# Side-chain swaps in a minibinder against a putative nickel-responsive regulator

The target was a putative nickel-responsive regulator from Puniceicoccales.

Target sequence: MKRMSEPIERISLSMPRSLVRQLDEMIERRGFESRSQAISTMIHQQVAEHAEDLGNEVTTGTINIVYEHGRNNLKKRLAEIEYENIAEVISSLHILLESQQTLEVILVQGPASKLRQIANELISCKGVRSGTLNIHSAVIPQLHAKN

Starting binder sequence: SERERLIAFLRLMIARLREAIAKYEREIREREASPDADSPDSRRRIRAARQMLRLTRRRLRDIERELREVQ

Predicted structure:
């Protein structure tokens, strides 16, 4: 957060009451000093993510999805998406969870917009209960120096 | 056998990596031939595609070496 003043513009927002209560709870738990500070931080993060997408730099990230284990059509569809994007999909691991769910962690590398496209395709599959994409700013180093 | 399954998997990866390389090569050709090839957006996309080509070609070489070692 900058210490120097910048030109300030006042804005007014209308939101559902339940969302405002959730925001205020988050502000308190995370130690934000005000609604303005919290909202500014969130907006700055979203603007930065948007700028990364427009820059379309090759990045490394993880796609984390939780889905129902044992749905054969789902597993085939997920594999098809990953396979269609084999240049970007580096590796994955699967962890069995309670209630017949699987956590799949997929290591990806590619242009940021492509990684978001892949993540959105995976997350939108029926039977995927949740998912996230986390992007980092580095590419995967080679294990061998040359060859 | 387990060895035969590994060989089949490596060959499939090689084929798909070559296909991905061809797709990026086509993207670069099409963008460079476009009337807006010099635009900032087109230049960024060409640069990213070239970087993906370098990375994907290296992965292809690594997989090809693994196939030779298993055969």
């Amino acid at each position: 957060m900058k210490r120097m003043s910048e030109p300030i513009e006042r804005i007014s927002l209308s939101m559902p009451r339940s969302l405002v209560r959730q925001l205020d709870e988050m502000i308190e738990r995370r130690g934000f000093e005000s609604r303005s500070q919290a909202i500014s931080t969130m907006i700055h993060q979203q603007v930065a993510e948007h700028a990364e997408d427009l820059g379309n730099e090759v990045t490394t990230g993880t796609i984390n999805i939780v889905y129902e284990h044992g749905r054969n059509n789902l597993k085939k569809r997920l594999a098809e998406i990953e396979y269609e994007n084999i240049a970007e999909v580096i590796s994955s691991l699967h962890i069995l969870l309670e209630s017949q769910q699987t956590l799949e962690v997929i290591l990806v590398q590619g242009p940021a917009s492509k990684l978001r496209q892949i993540a959105n395709e995976l997350i939108s599959c029926k039977g995927v209960r949740s998912g996230t994409l986390n992007i980092h700013s580095a590419v995967i180093p080679q294990l061998h120096a040359k060859n | 056998s387990e060895r035969e399954r590994l060989i089949a998997f490596l060959r499939l990866m090689i084929a798909r990596l070559r296909e991905a390389i061809a797709k990026y090569e086509r993207e670069i050709r099409e963008r460079e031939a476009s009337p807006d090839a010099d635009s900032p957006d087109s230049r960024r996309r060409i640069r990213a595609a070239r970087q993906m080509l370098r990375l994907t070609r290296r992965r292809l070489r690594d997989i090809e070496r693994e196939l030779r070692e298993v055969q």

All structures and effects described here came from computation, and none was measured in an experiment.

## Met52→Leu

The first candidate, Met52→Leu in the binder's second helix, was predicted to impair binding severely. Methionine had nestled among the target's Val58, Ala87, Glu88, Gly110 and Pro111, whereas with leucine the binder could not be placed reliably. Leucine is also hydrophobic, but shorter and branched, so this site probably depended on methionine's reach and flexibility. The starting design remained the parent sequence.

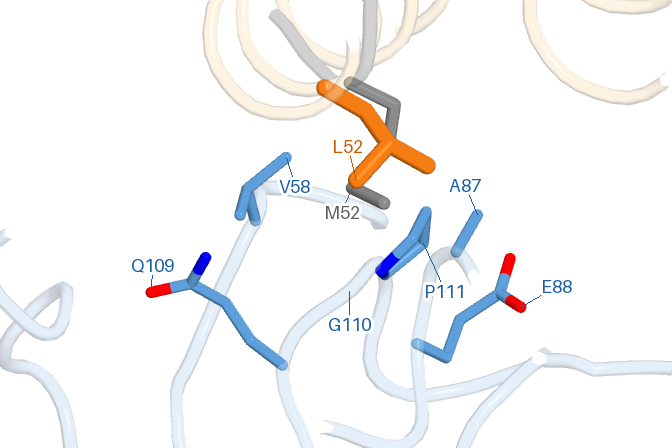
Met52→Leu, with the old side chain in gray, the new one in orange, and target residues including Val58, Ala87 and Pro111 in blue. Each close-up shows one of several predicted models, with close polar atoms joined by dashes; the text goes by what most predictions agree on, which may be fewer bonds.

## Tyr24→Gly and Arg58→Lys

Pairing Tyr24→Gly in the first helix with Arg58→Lys in the second gave a candidate far inferior by the score. Tyr24 had hydrogen-bonded to the target's Glu88, while Arg58 had only grazed its Gln142. No dependable complex emerged after the swaps, and both were dropped. Glycine removes the bonding side chain and tends to destabilize helices, making it the likelier cause, though neither swap was tested alone.

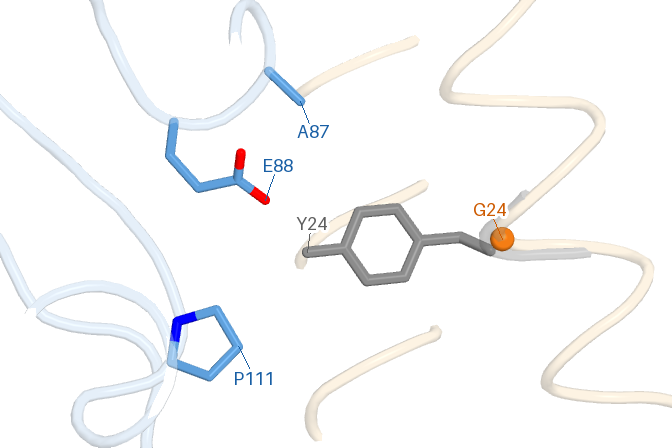
Tyr24→Gly laid onto the parent's pose, beside the target's Ala87, Glu88 and Pro111.

## Leu17→Phe

Leu17→Phe, in the first helix, was predicted to improve binding. Both side chains rested against the target's Ile86, but the broader aromatic ring may have covered that hydrophobic residue more fully. On the binder's other helix, Thr56 also gained a contact with the target's Ala87. This candidate became the parent sequence.

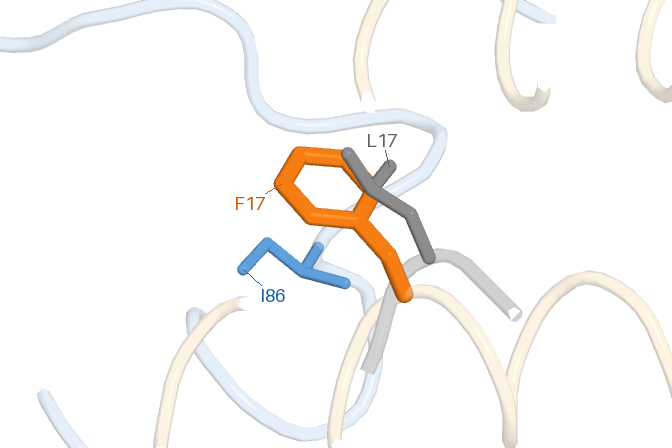
Leu17→Phe next to the target's Ile86.

## Phe9→Trp and Tyr24→His

Predicted binding diminished sharply with two swaps in the first helix, Phe9→Trp and Tyr24→His. In the parent, Phe9 had brushed the target's Tyr83 and Tyr24 had bonded to its Glu88; the candidate had no trustworthy bound arrangement and was set aside. Histidine may have been too short to replace the tyrosine hydroxyl, although the bulk of tryptophan could also have been responsible.

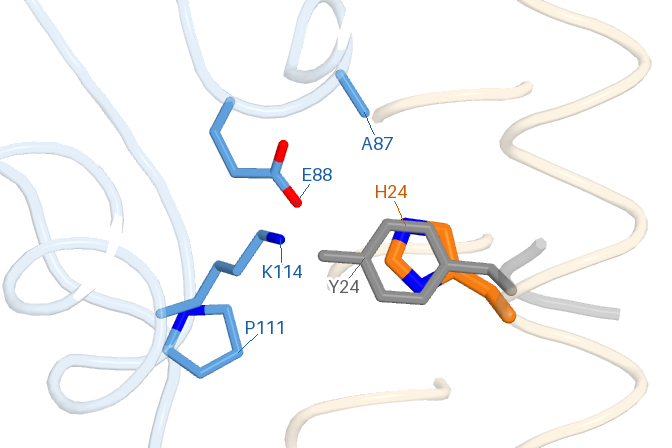
Tyr24→His with the target's Ala87, Glu88, Pro111 and Lys114.

## Met13→Leu

The first-helix swap Met13→Leu left predicted binding essentially unchanged. Methionine had made marginal contact with the target's Ile86, and leucine leaned on its Tyr83 instead. Exchanging one hydrophobic contact for another apparently brought no net benefit, and the parent sequence kept methionine.

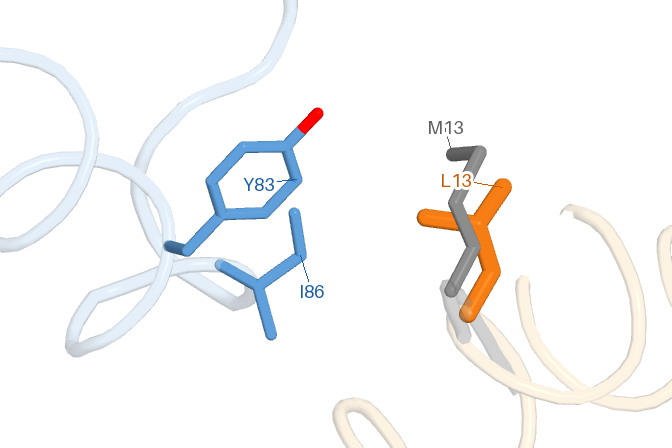
Met13→Leu near the target's Tyr83 and Ile86.

## Pro35→Gly

Pro35→Gly, in the loop between the binder's helices, was neither superior nor inferior by the score. Neither residue made a lasting contact with the target, which probably explained why trading a rigid residue for a flexible one mattered so little. The swap was not carried forward.

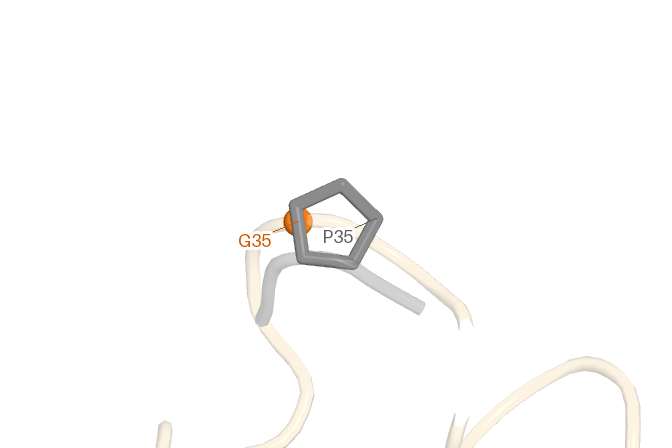
Pro35→Gly, with no target residue close enough to be drawn.

## Leu12→Phe

A candidate carrying Leu12→Phe in the first helix was superior by the score. Leu12 had touched the target's Tyr83 in the starting design but no longer did so consistently in the current parent. Phenylalanine settled against Tyr83, and the neighboring binder residue Met13 gained contact with it too. The larger ring plausibly offered the tyrosine a better surface to lie against. Phe12 joined Phe17 in the parent sequence.

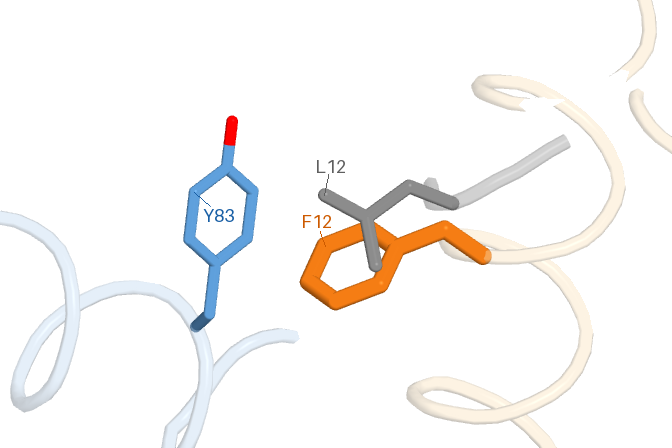
Leu12→Phe beside the target's Tyr83.

## Met52→Phe

Met52→Phe, in the second helix, was predicted to diminish binding greatly. The ring reached the same target residues as methionine: Val58, Ala87, Glu88, Gln109, Gly110 and Pro111. New contacts even formed between the binder's Phe17, Tyr24 and Ala48 and the target's Ala87, Pro111 and Glu57, respectively.

However, the binder's Arg59 lost its hydrogen bonds to the target backbone at Ile86 and Val89, and Met13 parted from the target's Tyr83. The rigid ring may have shifted the binder out of its preferred position. Together with the leucine result, this suggested that shape mattered more here than hydrophobicity alone. Met52 was retained.

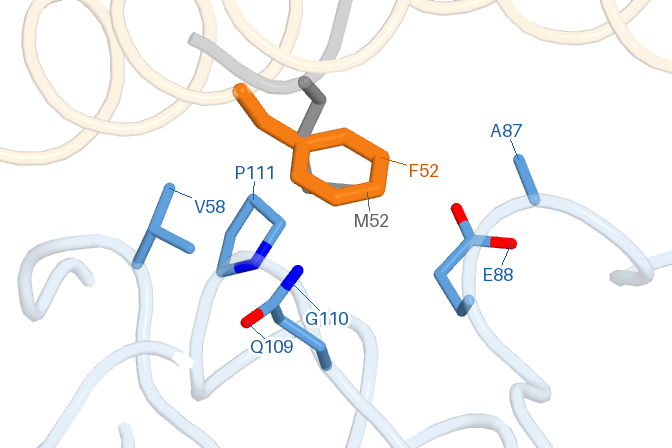
Met52→Phe among the target's Val58, Ala87, Glu88, Gln109, Gly110 and Pro111.

## Arg44→Tyr and Arg47→Ala

Made together in the second helix, Arg44→Tyr and Arg47→Ala were predicted to impair binding. Position 44 stayed peripheral, skimming the target's Gly55 as arginine and its Asn56 as tyrosine. Arg47 had formed a salt bridge with the target's Glu57, which the small, uncharged alanine could not replace. That loss was a plausible cause, but the effects were not separated. Neither swap was kept.

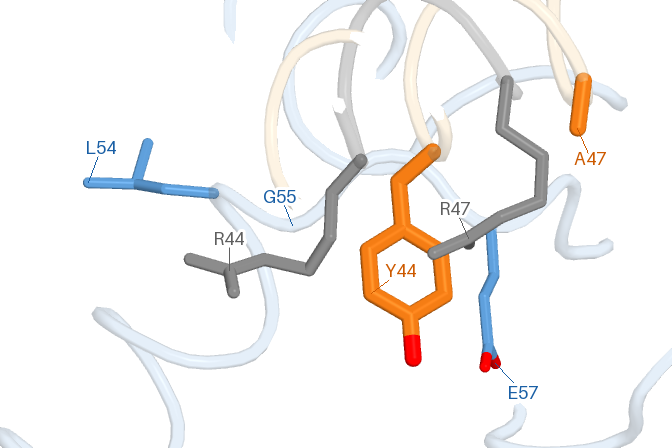
Arg44→Tyr and Arg47→Ala near the target's Leu54, Gly55 and Glu57.

## Met13→Val and Arg16→Lys

The combination of Met13→Val and Arg16→Lys in the first helix was predicted to boost binding. Both original residues had lain against the target's Tyr83 and Ile86. The smaller valine only just reached them, while lysine kept the Ile86 contact and formed a salt bridge with the target's Glu84.

Elsewhere, the binder's Phe9 came to rest on Tyr83, and its Glu19 ended up near Glu84, a potentially repulsive pairing. The salt bridge and added aromatic contact may have outweighed that cost, though neither swap could be credited alone. Both entered the parent sequence.

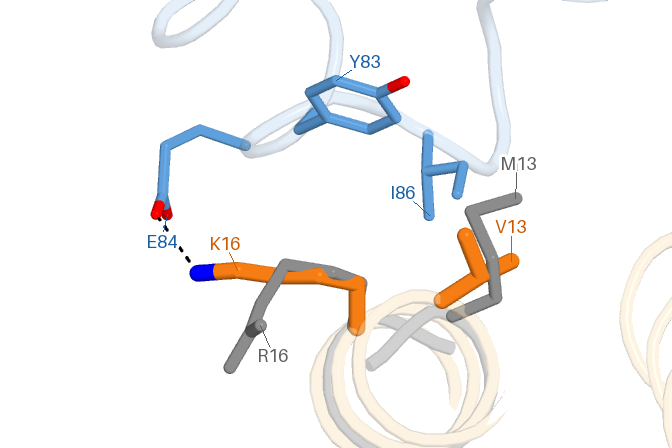
Arg16→Lys and Met13→Val with the target's Tyr83, Glu84 and Ile86.

## Gln51→Thr

With Gln51→Thr in the second helix, the candidate was about level with the parent sequence by the score. Threonine touched the target's Val58 as glutamine had, suggesting that this contact did not require the longer side chain or its amide. Gln51 stayed in place.

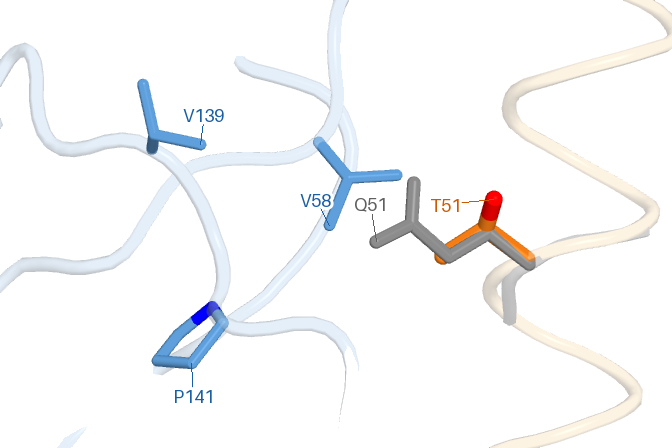
Gln51→Thr beside the target's Val58, Val139 and Pro141.

## Arg43→Gln

No appreciable change in binding was predicted for Arg43→Gln. This second-helix position did not engage the target consistently with either residue, so its positive charge seemed to contribute little to the interface. The parent sequence was left as it was.

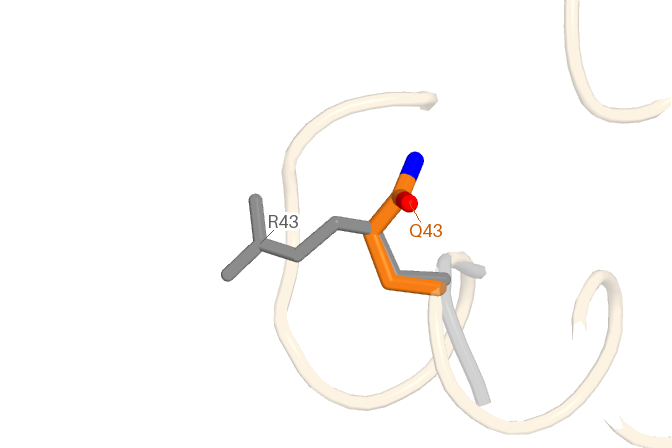
Arg43→Gln, with no target residue near enough to appear.

## Phe9→His

Phe9→His, in the first helix, made little difference to predicted binding. Phenylalanine had sat against the target's Tyr83, whereas the smaller, more polar histidine made only glancing contact. Close packing from this position therefore appeared dispensable, but the swap offered no advantage and was not adopted.

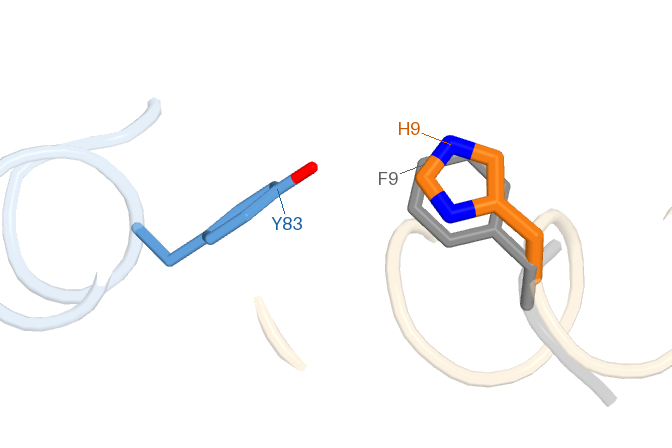
Phe9→His next to the target's Tyr83.

## Phe12→Trp and Arg45→Asn

A candidate combining Phe12→Trp in the first helix with Arg45→Asn in the second was comparable to the parent sequence by the score. Tryptophan preserved the aromatic contact with the target's Tyr83. Asparagine hydrogen-bonded to the target's Asn56, against which arginine had simply rested, while the binder's Met52 lost contact with the target's Glu88. The swaps may each have been neutral or may have offset one another, and neither was kept.

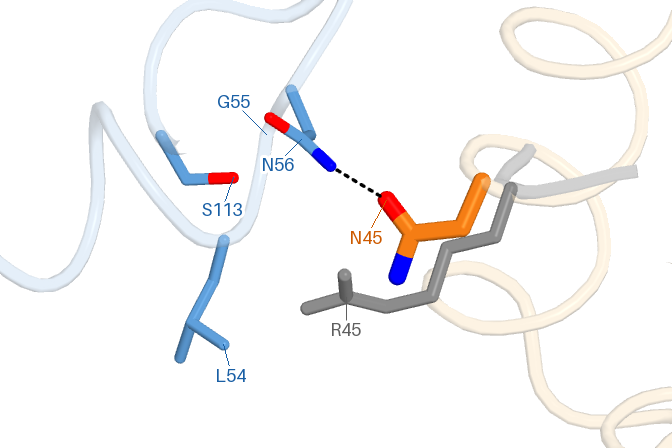
Arg45→Asn near the target's Leu54, Gly55, Asn56 and Ser113.

## Phe17→Leu

Phe17→Leu, which restored the starting residue at this first-helix position, was inferior by the score. Leucine still met the target's Ile86, and the binder's Lys16 gained contact with the target's Tyr83, so the contacts alone did not explain the decline. The result did agree with the earlier forward swap: phenylalanine was favored over leucine in both sequence backgrounds, perhaps for its larger surface. Phe17 was retained.

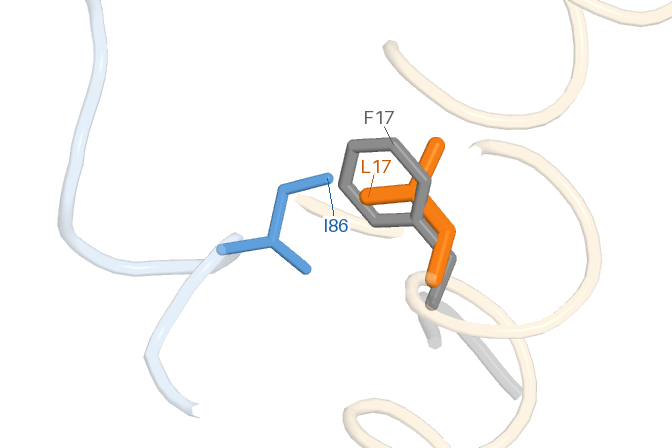
Phe17→Leu beside the target's Ile86.

## Arg44→Phe and Arg59→Phe

Arg44→Phe and Arg59→Phe, both in the second helix, were together predicted to impair binding drastically. Arg44 had only skirted the target's Leu54 and Gly55. Arg59, by contrast, had hydrogen-bonded to the target backbone at Ile86, Ala87 and Val89 while lying along Ile90. The candidate yielded no credible binding geometry and was discarded. Phenylalanine's ring cannot supply those hydrogen bonds, which pointed to position 59, although a contribution from position 44 could not be excluded.

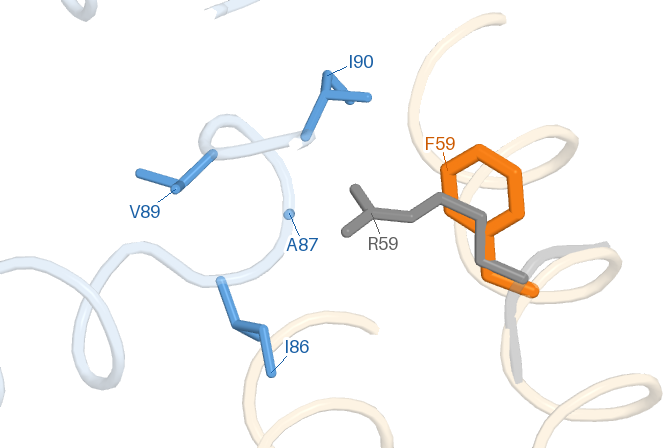
Arg59→Phe laid onto the parent's pose, with the target's Ile86, Ala87, Val89 and Ile90.

## Phe12→Glu

In the first helix, Phe12→Glu was predicted to diminish binding. Glutamate still touched the target's Tyr83 and added a backbone-mediated hydrogen bond with it, and the binder's Lys16 also reached that tyrosine. However, the binder's Phe9 and Thr56 lost their respective contacts with Tyr83 and Ala87. A charged carboxylate was probably a poorer partner for the tyrosine ring than phenylalanine or tryptophan had been. The parent sequence kept Phe12.

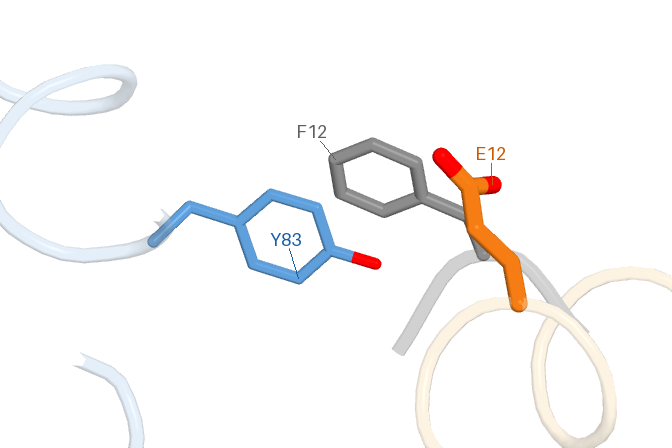
Phe12→Glu next to the target's Tyr83.

## The design with Leu12→Phe, Met13→Val, Arg16→Lys and Leu17→Phe

The best design overall carried these four swaps, all in the first helix. It was far superior to the starting design by the score, and its interface was predicted with confidence.

Final binder sequence: SERERLIAFLRFVIAKFREAIAKYEREIREREASPDADSPDSRRRIRAARQMLRLTRRRLRDIERELREVQ

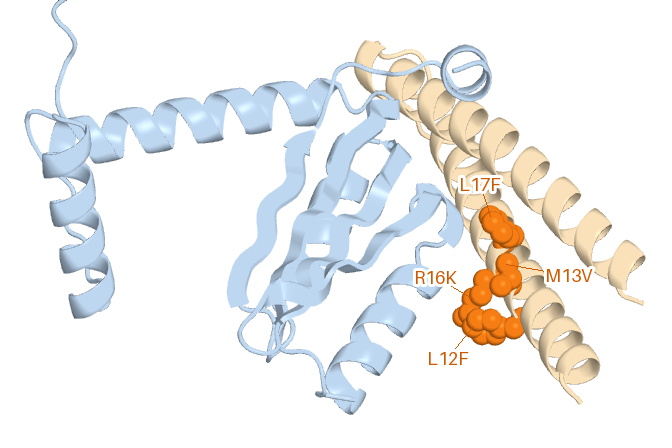
The whole final complex, with the target in pale blue, the binder in pale orange, and the side chains that differ from the start as orange spheres.

## What the predictions favored

Along the binder's first helix, the predictions favored aromatic side chains against the target's Tyr83 and Ile86. Phenylalanine was preferred to leucine at both positions 12 and 17, and tryptophan was tolerated at 12 in a paired swap. Lys16, bridging to the target's Glu84, was favored in combination with Val13. The binder's Glu19 remained close to that same negative charge, and its replacement went untested.

On the second helix, the predictions favored a slender, flexible methionine at position 52, in the site lined by the target's Val58, Ala87, Glu88 and Gln109 through Pro111. They also supported keeping Arg59 to bond with the target backbone and, on the first helix, Tyr24 to bond with the target's Glu88. A positive charge at position 47 may have helped opposite the target's Glu57. The evidence for these last three binder positions came from paired swaps and was therefore less direct.

Binder positions 9, 35, 43 and 51 each tolerated the swap tried there alone. The predictions argued against a branched or aromatic replacement for Met52, an acidic residue at position 12, a return to leucine at 17, and side chains at 24 or 59 that give up the hydrogen bonds to the target.